Target, a carboxypeptidase regulatory-like domain-containing protein from Planctomycetota: MPSDFRTGLLSLLCLAAFAGCSGGMPIPRTVPVKGSVTSKGKPAPGMRVKFHPQFDIGAVKLIPYGETGAEGTFTLNTGQIGNGAPVGDYIVTIEKPRASSDAGGLEIEVDDLKGKYSDPAKSQFKVTLQSGENVLPPFDI

Starting design, a 74-residue minibinder: QYIQFYEKYGYLKLPDGRIVKLLELQQLDKDIYRIDVEDNGERFSITAKYIAYDEDKDELIFEQNGKKLILLKQ

Here is the predicted structure of the unmutated complex.
Amino acid sequence: MPSDFRTGLLSLLCLAAFAGCSGGMPIPRTVPVKGSVTSKGKPAPGMRVKFHPQFDIGAVKLIPYGETGAEGTFTLNTGQIGNGAPVGDYIVTIEKPRASSDAGGLEIEVDDLKGKYSDPAKSQFKVTLQSGENVLPPFDI
Amino acid sequence: QYIQFYEKYGYLKLPDGRIVKLLELQQLDKDIYRIDVEDNGERFSITAKYIAYDEDKDELIFEQNGKKLILLKQ
């Protein structure tokens, strides 16, 4: 329940100022994407995937991402929930976030995979998203 | 371009005064960001709400549970 986040649209417009006051970058055109993560051939719930664009996606830090549910499946979000991702080439990274707390009392996440699949420079997972429906083969780790 | 925008910011000031290295800033949803940082070789992520831009200092202000996090220029 996101009861702590009742803030309206104004904060999104303020973030456009972070991008050098470019007048509020629109969310780019997206296509639907479905995928899955497996570990040793079995569904891998609780994973986070990031689709690192190999092209200019826009002025805001828009890394498409998804989180696997109980069946190891995900859809992508790009700057808003549920919208998919732009067409183009991506390098995919995978992490397993685990909730923790910092010494200062912040709620943080650490990667239970200890960074094994989180460096885009070392990733074996490359994907091209195309117009229309994108149903991807499993990312097996 | 997208990568260029966050390269302007290189550090995050935590509520306890520590300044940690910014690795990545990612928009998750309206006003909701994941901030990836490194402190003494240890990586962790903080999910926080974007609150404001401080025009005079060119700083971005985020908040988690009433605690402020400030993104600083390199």

The site on the target lies across several strands and their loops. In the middle is a charged patch, with Arg48 and Lys50 beside Glu67 and Glu95. On one side, the stretch from Val60 to Tyr65 and the loop from Gly79 to Ile81 meet the binder's second strand. On the other, the segment from Asp102 to Val110 offers acidic side chains, exposed backbone and the hydrophobic Leu106 and Ile108. Nothing here has been assayed; every structure and every effect on binding is a model's prediction.

## Round 1

Within the binder, the K30A/Y33I/R34D/R43E change sharply decreases predicted affinity for the target. The binder's Arg34 lies against the target's Arg48 and forms a salt bridge with its Glu67. Asp34 pairs with the target's Lys50 instead, but sits close to the like charge of Glu95. The other substituted positions make little or no contact. The binder also moves, and its Gln26 loses a hydrogen bond to the backbone of the target's Ile63. The charge reversal is a plausible cause, though it is not tested alone. The starting design remains the current lead.

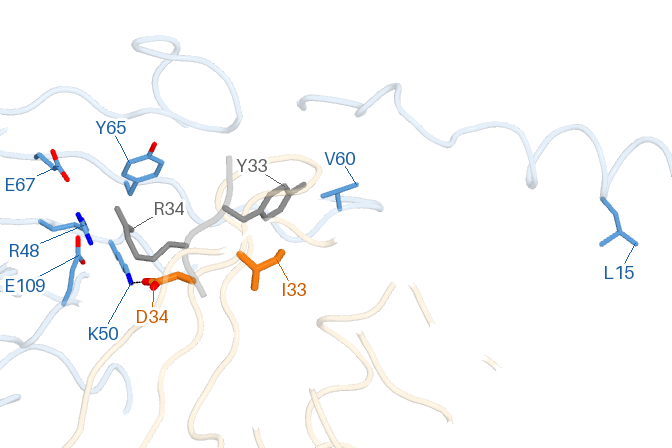
R34D and Y33I near the target's Arg48, Lys50, Val60 and Glu67, with old side chains in gray, new ones in orange and target residues in blue. Only one of the repeated predictions is pictured each time, with dashes for its possible hydrogen bonds; the text counts only contacts that most of the models share.

## Round 2

Engineered into the current lead, the Q26L substitution is predicted to loosen binding greatly. The binder's Gln26 hydrogen-bonds to the backbone of the target's Ile63 and rests against both Ile63 and Tyr65. Leucine still touches Ile63, but it has no polar group for the bond and loses Tyr65 as the binder resettles. Hydrophobic contact appears to be a poor replacement for the amide, and Gln26 stays.

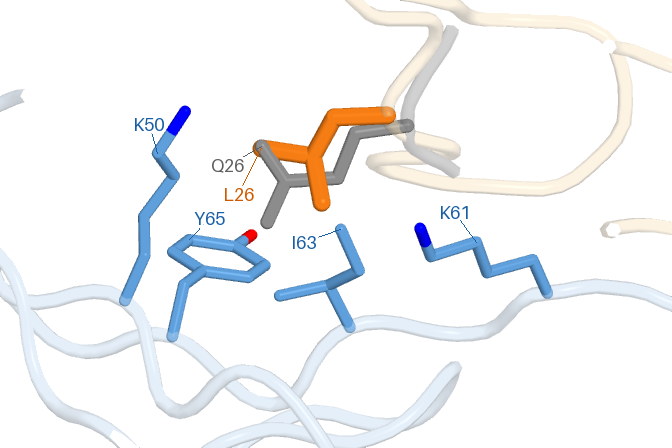
Q26L beside the target's Lys50, Ile63 and Tyr65.

## Round 3

In the Y9F variant, the binder's predicted hold on the target is essentially unchanged. Neither ring makes steady contact from this loop position, which may explain why the hydroxyl is dispensable. The binder's position changes and its Lys67 loses hydrogen bonds to the backbone of the target's Gly104 and Gly105, at no evident cost. The substitution is not carried forward.

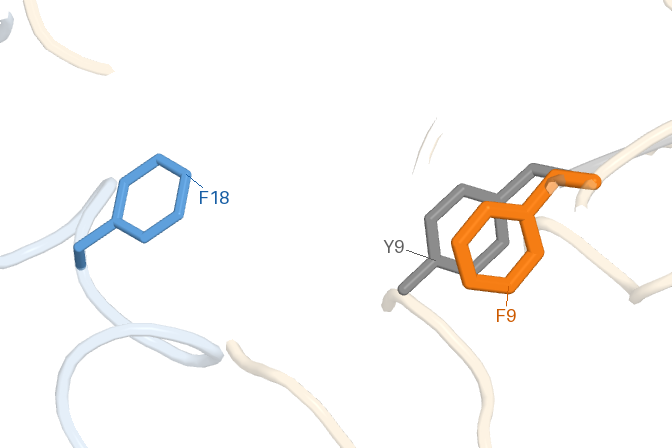
Y9F with the target's Phe18.

## Round 4

With Q26A, binding is expected to decrease relative to the current lead. Like leucine, alanine keeps contact with the target's Ile63 but gives up the backbone hydrogen bond and Tyr65. In the rearranged complex, the binder's Arg34 also parts from the target's Glu67. The penalty is smaller than with leucine, but both results suggest that this position needs the reach and polar tip of glutamine, which is retained.

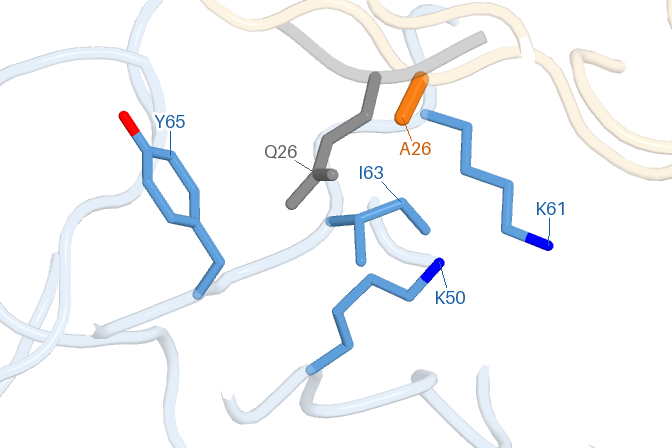
Q26A beside the target's Lys50, Ile63 and Tyr65.

## Round 5

A substitution in the sixth strand, L69H, greatly weakens predicted binding. The binder's Leu69 lies against the target's Leu106, and histidine does too, so a lost contact at this position is not the explanation. A flat, polar imidazole probably suits that aliphatic surface less well. The binder also slips, breaking the link between its Arg34 and the target's Glu67. The current lead keeps Leu69.

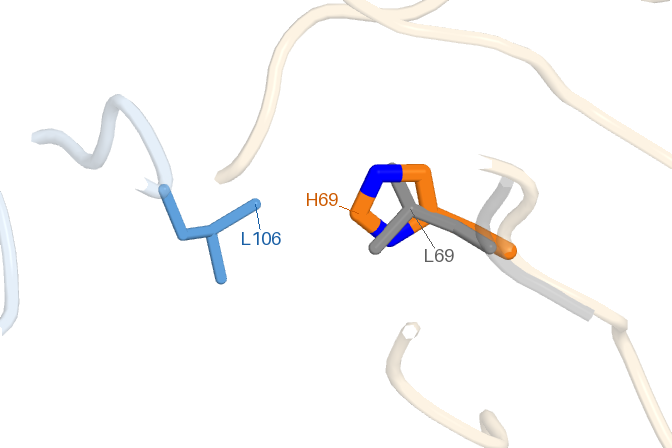
L69H against the target's Leu106.

## Round 6

The R18D/L28F/D29H/D31N change markedly lowers the binder's computed affinity. Asp18 cannot replace the salt bridge from the binder's Arg18 to the target's Asp102. Phe28 still leans on the target's Tyr65, but the backbone hydrogen bond made by Leu28 is gone. His29 only grazes the target's Ile81, where Asp29 fits closely, and position 31 stays out of contact. With losses on both flanks of a displaced interface, no single substitution can be blamed. None is kept.

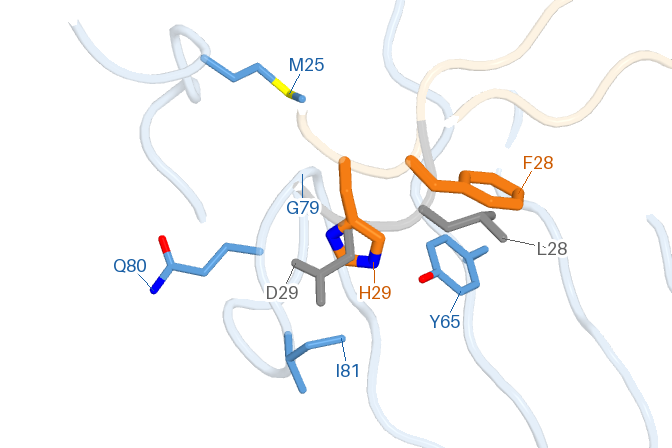
L28F and D29H near the target's Tyr65, Gly79 and Ile81.

## Round 7

Introduced into the current lead, Y2W/E24L/R34Y/Q64F loosens predicted binding severely. The model cannot place this variant on the target with confidence, so only the old contacts can be read. The binder's Tyr2 is peripheral, but its Glu24 and Arg34 form salt bridges with the target's Lys50 and Glu67, and its Gln64 hydrogen-bonds to the backbone of the target's Glu107. Trading these polar groups together for leucine and aromatic rings may leave the interface without enough anchors. The variant is set aside.

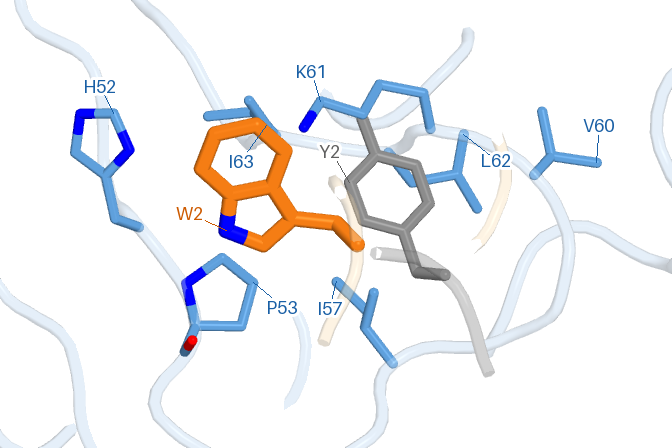
Y2W, with the variant laid onto the earlier design's pose, near the target's His52, Val60, Lys61 and Ile63.

## Round 8

In the K30R variant, the modelled hold on the target is about the same. The binder's Lys30 only brushes the target's Gly79, and after some repositioning Arg30 brushes its Gly23. The charge is conserved and neither side chain finds a firm partner, which fits a loop at the margin of the site. The current lead is unchanged.

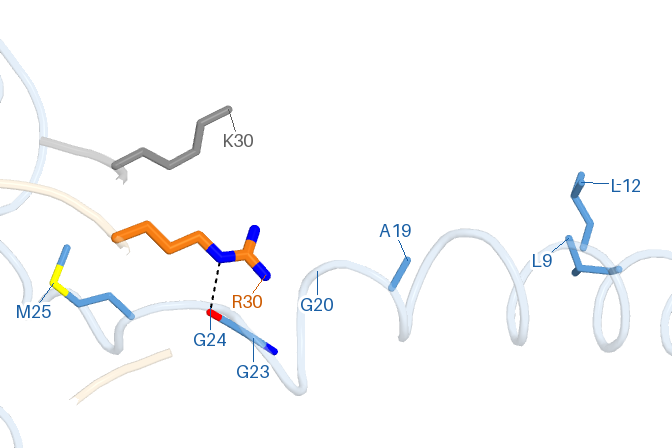
K30R near the target's Gly23, Gly24 and Met25.

## Round 9

With K49Y, binding is expected to stay level with the current lead. Neither residue at this fourth-strand position engages the target steadily. Elsewhere, the binder's Tyr2 picks up the target's Met25 while its Gln27 leaves the target's Gly79, with no apparent net effect. Lys49 is retained.

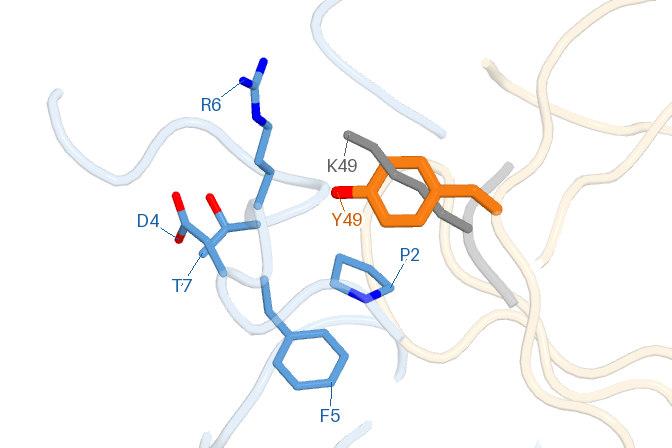
K49Y with the target's Asp4, Phe5 and Arg6.

## Round 10

A proline in the fourth strand, R43P, strengthens predicted binding. Both arginine and proline merely skim the target's Val110, so direct contact does not explain the gain. Proline restricts the backbone and may help shape the strand just before the binder's Phe44 and Ser45, which meet the target's Ile108 and Glu109. As the complex readjusts, the binder's Gln27 and Tyr33 reach the target's Lys61, while its Arg34 lets go of the target's Glu67. This variant becomes the current lead.

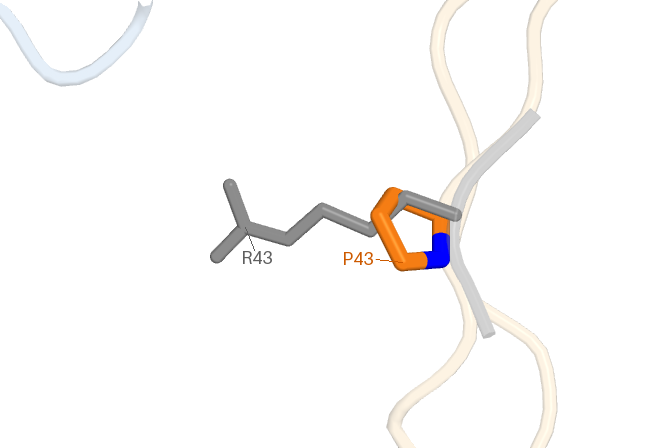
R43P, with no target residue close enough to be drawn.

## Round 11

Within the binder, the R18Q change decreases predicted affinity. Neutral glutamine loses the salt bridge from Arg18 to the target's Asp102 and finds no other partner. The binder moves as well, separating its Glu24 from the target's Lys50. Arg18 is changed alone this time, and the result suggests that its positive charge helps secure the acidic edge of the site. Arginine stays.

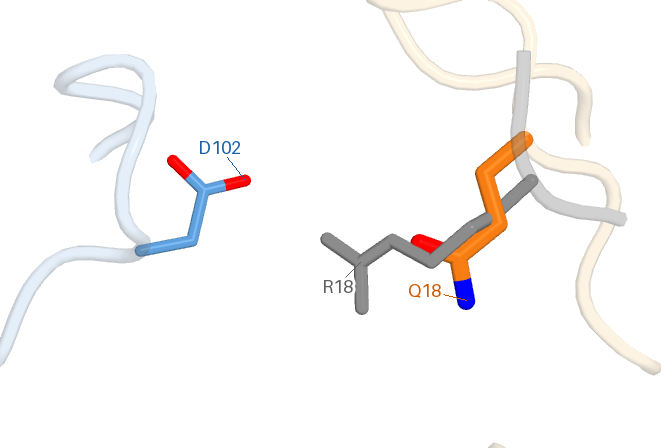
R18Q with the target's Asp102.

## Round 12

Engineered into the current lead, Q27E/F44K/Y50F/L72I is predicted to loosen binding substantially. The binder's Gln27 hydrogen-bonds to the target's Lys61 and Gly79, whereas Glu27 loses both and hardly reaches the target's Tyr65. Lys44 gains a salt bridge with the target's Asp102 but gives up the contact of Phe44 with its Ile108. Phe50 drops a contact with the target's Phe18, and position 72 makes none. The new ion pair seems unable to offset the combined losses, and the set is discarded.

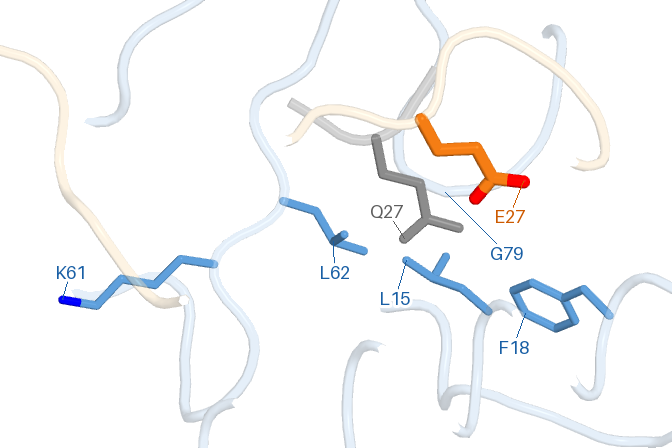
Q27E near the target's Lys61, Leu62 and Gly79.

## Round 13

In the F5N/Y6E/E55K/L60H variant, the binder's predicted hold is little changed. Asn5 loses the contact of Phe5 with the target's Val60, while Glu6 keeps its own contact there and adds a salt bridge to the target's Lys61. His60 loses touch with the target's Phe18, and position 55 remains clear of the interface. Gains and losses may cancel, or these contacts may simply matter little. The current lead stands.

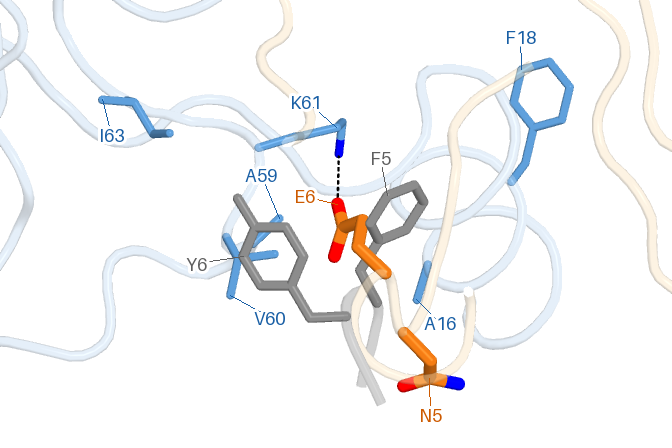
Y6E and F5N beside the target's Val60, Lys61 and Ile63.

## Round 14

With K30S/S45E/I46F/N65S, binding is expected to fall far below that of the current lead. Glu45 preserves the backbone hydrogen bond to the target's Glu109 and forms salt bridges with its Arg48 and Lys50, but also approaches the negative charges of Glu95 and Glu109. The binder's Glu24 meanwhile loses the target's Lys50. Phe46 extends its contact from the target's Leu106 to Ile108, Ser65 loses a hydrogen bond to the target's Glu107, and position 30 stays marginal. As in round 1, an added acid meets repulsion along with attraction, though its share of the loss is unknown. The set is not adopted.

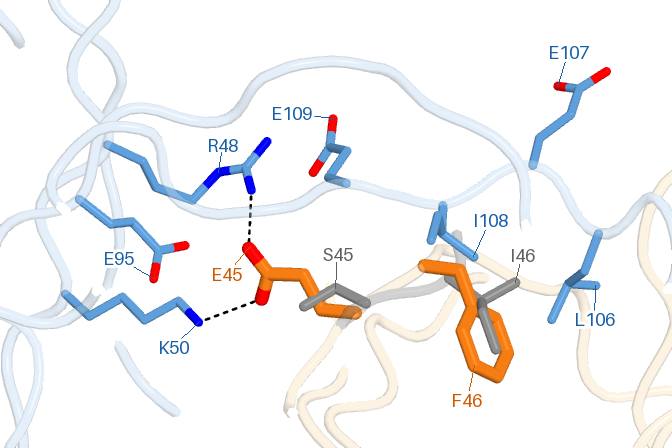
S45E and I46F among the target's Arg48, Lys50, Leu106, Ile108 and Glu109.

## Round 15

A set spread over three strands, Q27Y/R34I/L60M/Q64R, greatly weakens predicted binding. Tyr27 still touches the target's Gly79 but makes none of the glutamine's hydrogen bonds. Ile34 cannot form the salt bridges that Arg34 now makes with the target's Glu95 and Glu109. Arg64 exchanges a hydrogen bond to the backbone of the target's Glu107 for a salt bridge, and Met60 leaves the target's Phe18. The loss of several polar anchors probably outweighs the new pairing. The current lead is retained.

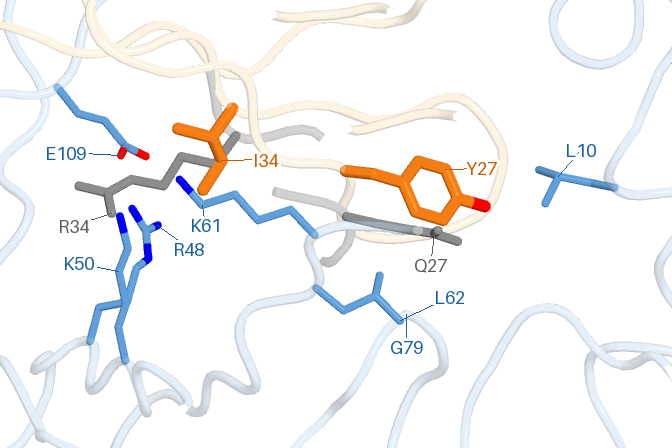
Q27Y and R34I near the target's Arg48, Lys61, Gly79 and Glu109.

## Round 16

The F5N/Y6P/L14I/D36Y change increases the binder's computed affinity. Asp36 forms a salt bridge with the target's Lys50, whereas Tyr36 lies against both Lys50 and Glu95 and hydrogen-bonds to each. A neutral hydroxyl can donate and accept, which should suit these opposite charges. Ile14 settles against the target's Leu106, which Leu14 scarcely reaches. Asn5 and Pro6 release the target's Val60, and Pro6 meets its Lys61.

In the adjusted complex, the binder's Arg34 regains the target's Glu67, while its Gln27 leaves the target's Lys61. Tyr36 and Ile14 are plausible contributors, but neither is tested alone. All four substitutions enter the current lead.

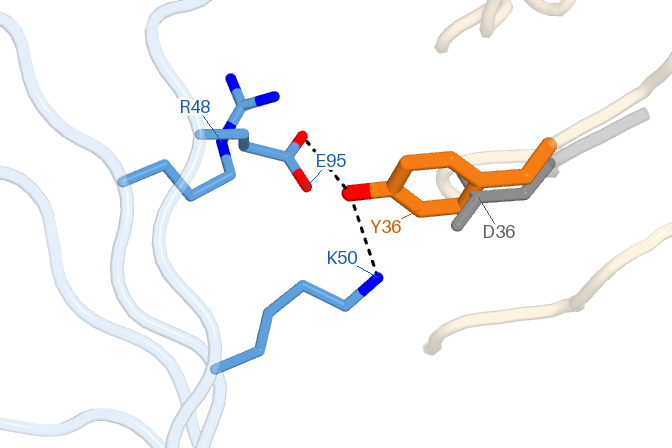
D36Y beside the target's Arg48, Lys50 and Glu95.

## Round 17

Engineered into the current lead, E7T/D29S/N65D/L69I roughly preserves predicted binding. Ile69 keeps the contact with the target's Leu106 and, unlike histidine, remains aliphatic. Thr7 makes no steady contact, Ser29 loses the target's Ile81, and Asp65 loses the hydrogen bond to its Glu107. The binder's Leu28 also loses its backbone bond to the target's Tyr65, while its Gln27 and Lys67 pick up the target's Met25 and Leu106, respectively. These exchanges may balance, and the set is not carried forward.

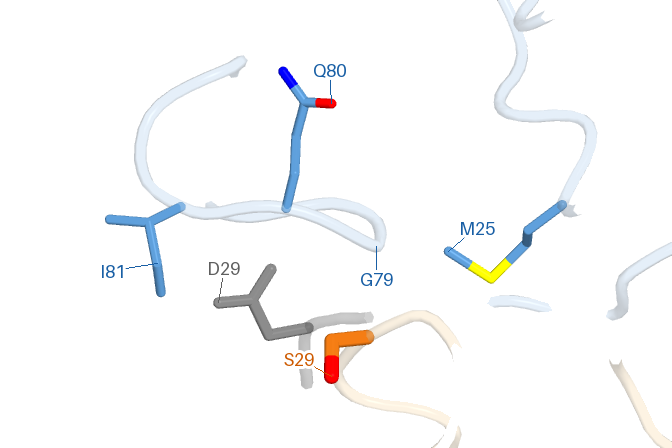
D29S near the target's Met25, Gly79 and Ile81.

## Round 18

In the N65R variant, the modelled hold on the target is about level. The binder's Asn65 hydrogen-bonds to the target's Glu107, and arginine lies along the same residue and forms a salt bridge. A flexible loop may gain little from swapping one polar interaction for another, since charged groups are costly to desolvate. Asn65 remains.

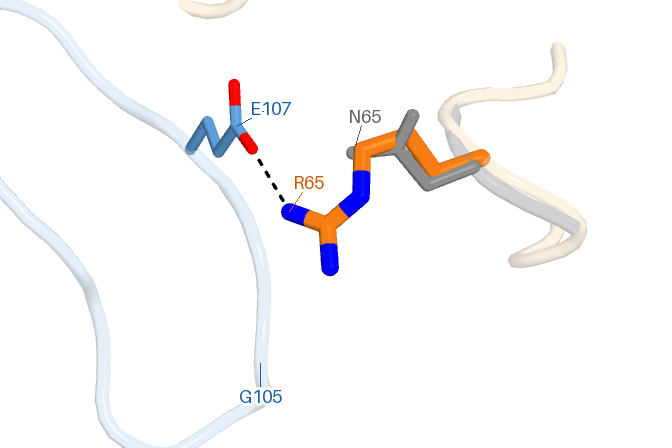
N65R beside the target's Gly105 and Glu107.

## Round 19

With Q4I, binding is expected to stay close to that of the current lead. The binder's Gln4 has no steady partner, while isoleucine reaches the target's Ala59. This small hydrophobic contact at the rim seems to add too little to matter, and it is not adopted.

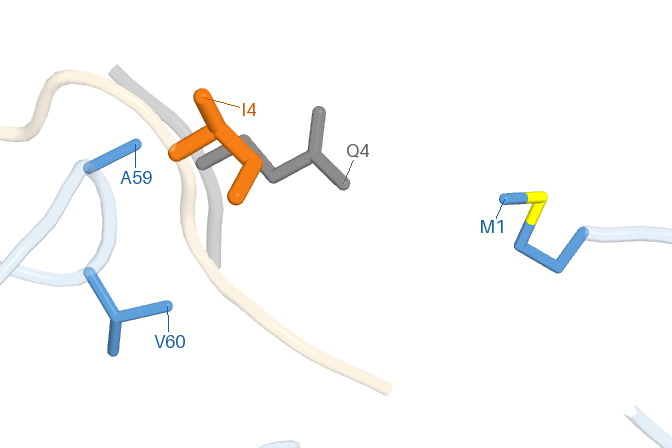
Q4I near the target's Ala59 and Val60.

## The final design and what the target favors

The best design overall is the round 16 variant, which carries F5N/Y6P/L14I/D36Y/R43P. It has a confidently modelled interface and is predicted to bind far better than the starting design.

Final sequence: QYIQNPEKYGYLKIPDGRIVKLLELQQLDKDIYRIYVEDNGEPFSITAKYIAYDEDKDELIFEQNGKKLILLKQ

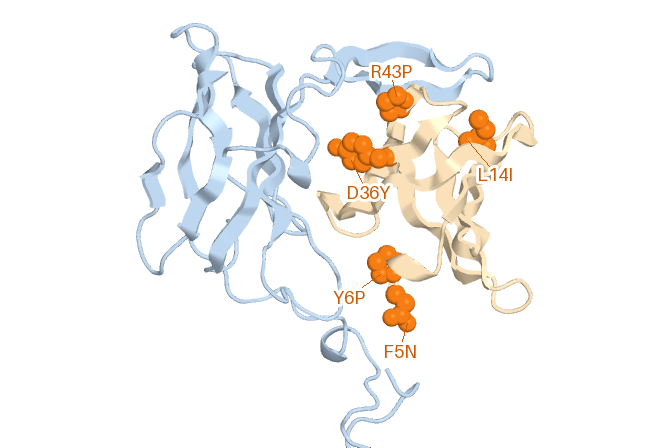
The whole final complex, with the target in pale blue, the binder in pale orange and the side chains that differ from the start as orange spheres.

The predictions favor a binder that combines well-placed polar groups with aliphatic contacts. Single substitutions give the clearest evidence: glutamine at binder position 26 for the target's Ile63 backbone and Tyr65, arginine at 18 for its Asp102, and leucine at 69 for its Leu106, with isoleucine apparently tolerated. Proline at 43 is also favored, probably through backbone shape.

Grouped substitutions support the rest less firmly. The target's central charged patch appears suited to a mixed set of binder residues: Glu24 for Lys50, Arg34 for Glu67 and Glu109, and Tyr36 spanning Lys50 and Glu95. The binder's Ile14, Pro15 and Ile46 add hydrophobic cover around the target's Leu106, its Phe44 meets Ile108, and its Ser45 and Gln64 hydrogen-bond to the nearby target backbone.

The predictions disfavor nonpolar replacements for the binder's Gln26, loss of its charge at 18 and histidine at 69. Sets that replace its Gln27 or Arg34, or put acids at 34 or 45, also fare poorly. Extra contacts at the rim, as at binder positions 4 and 65, bring no expected gain.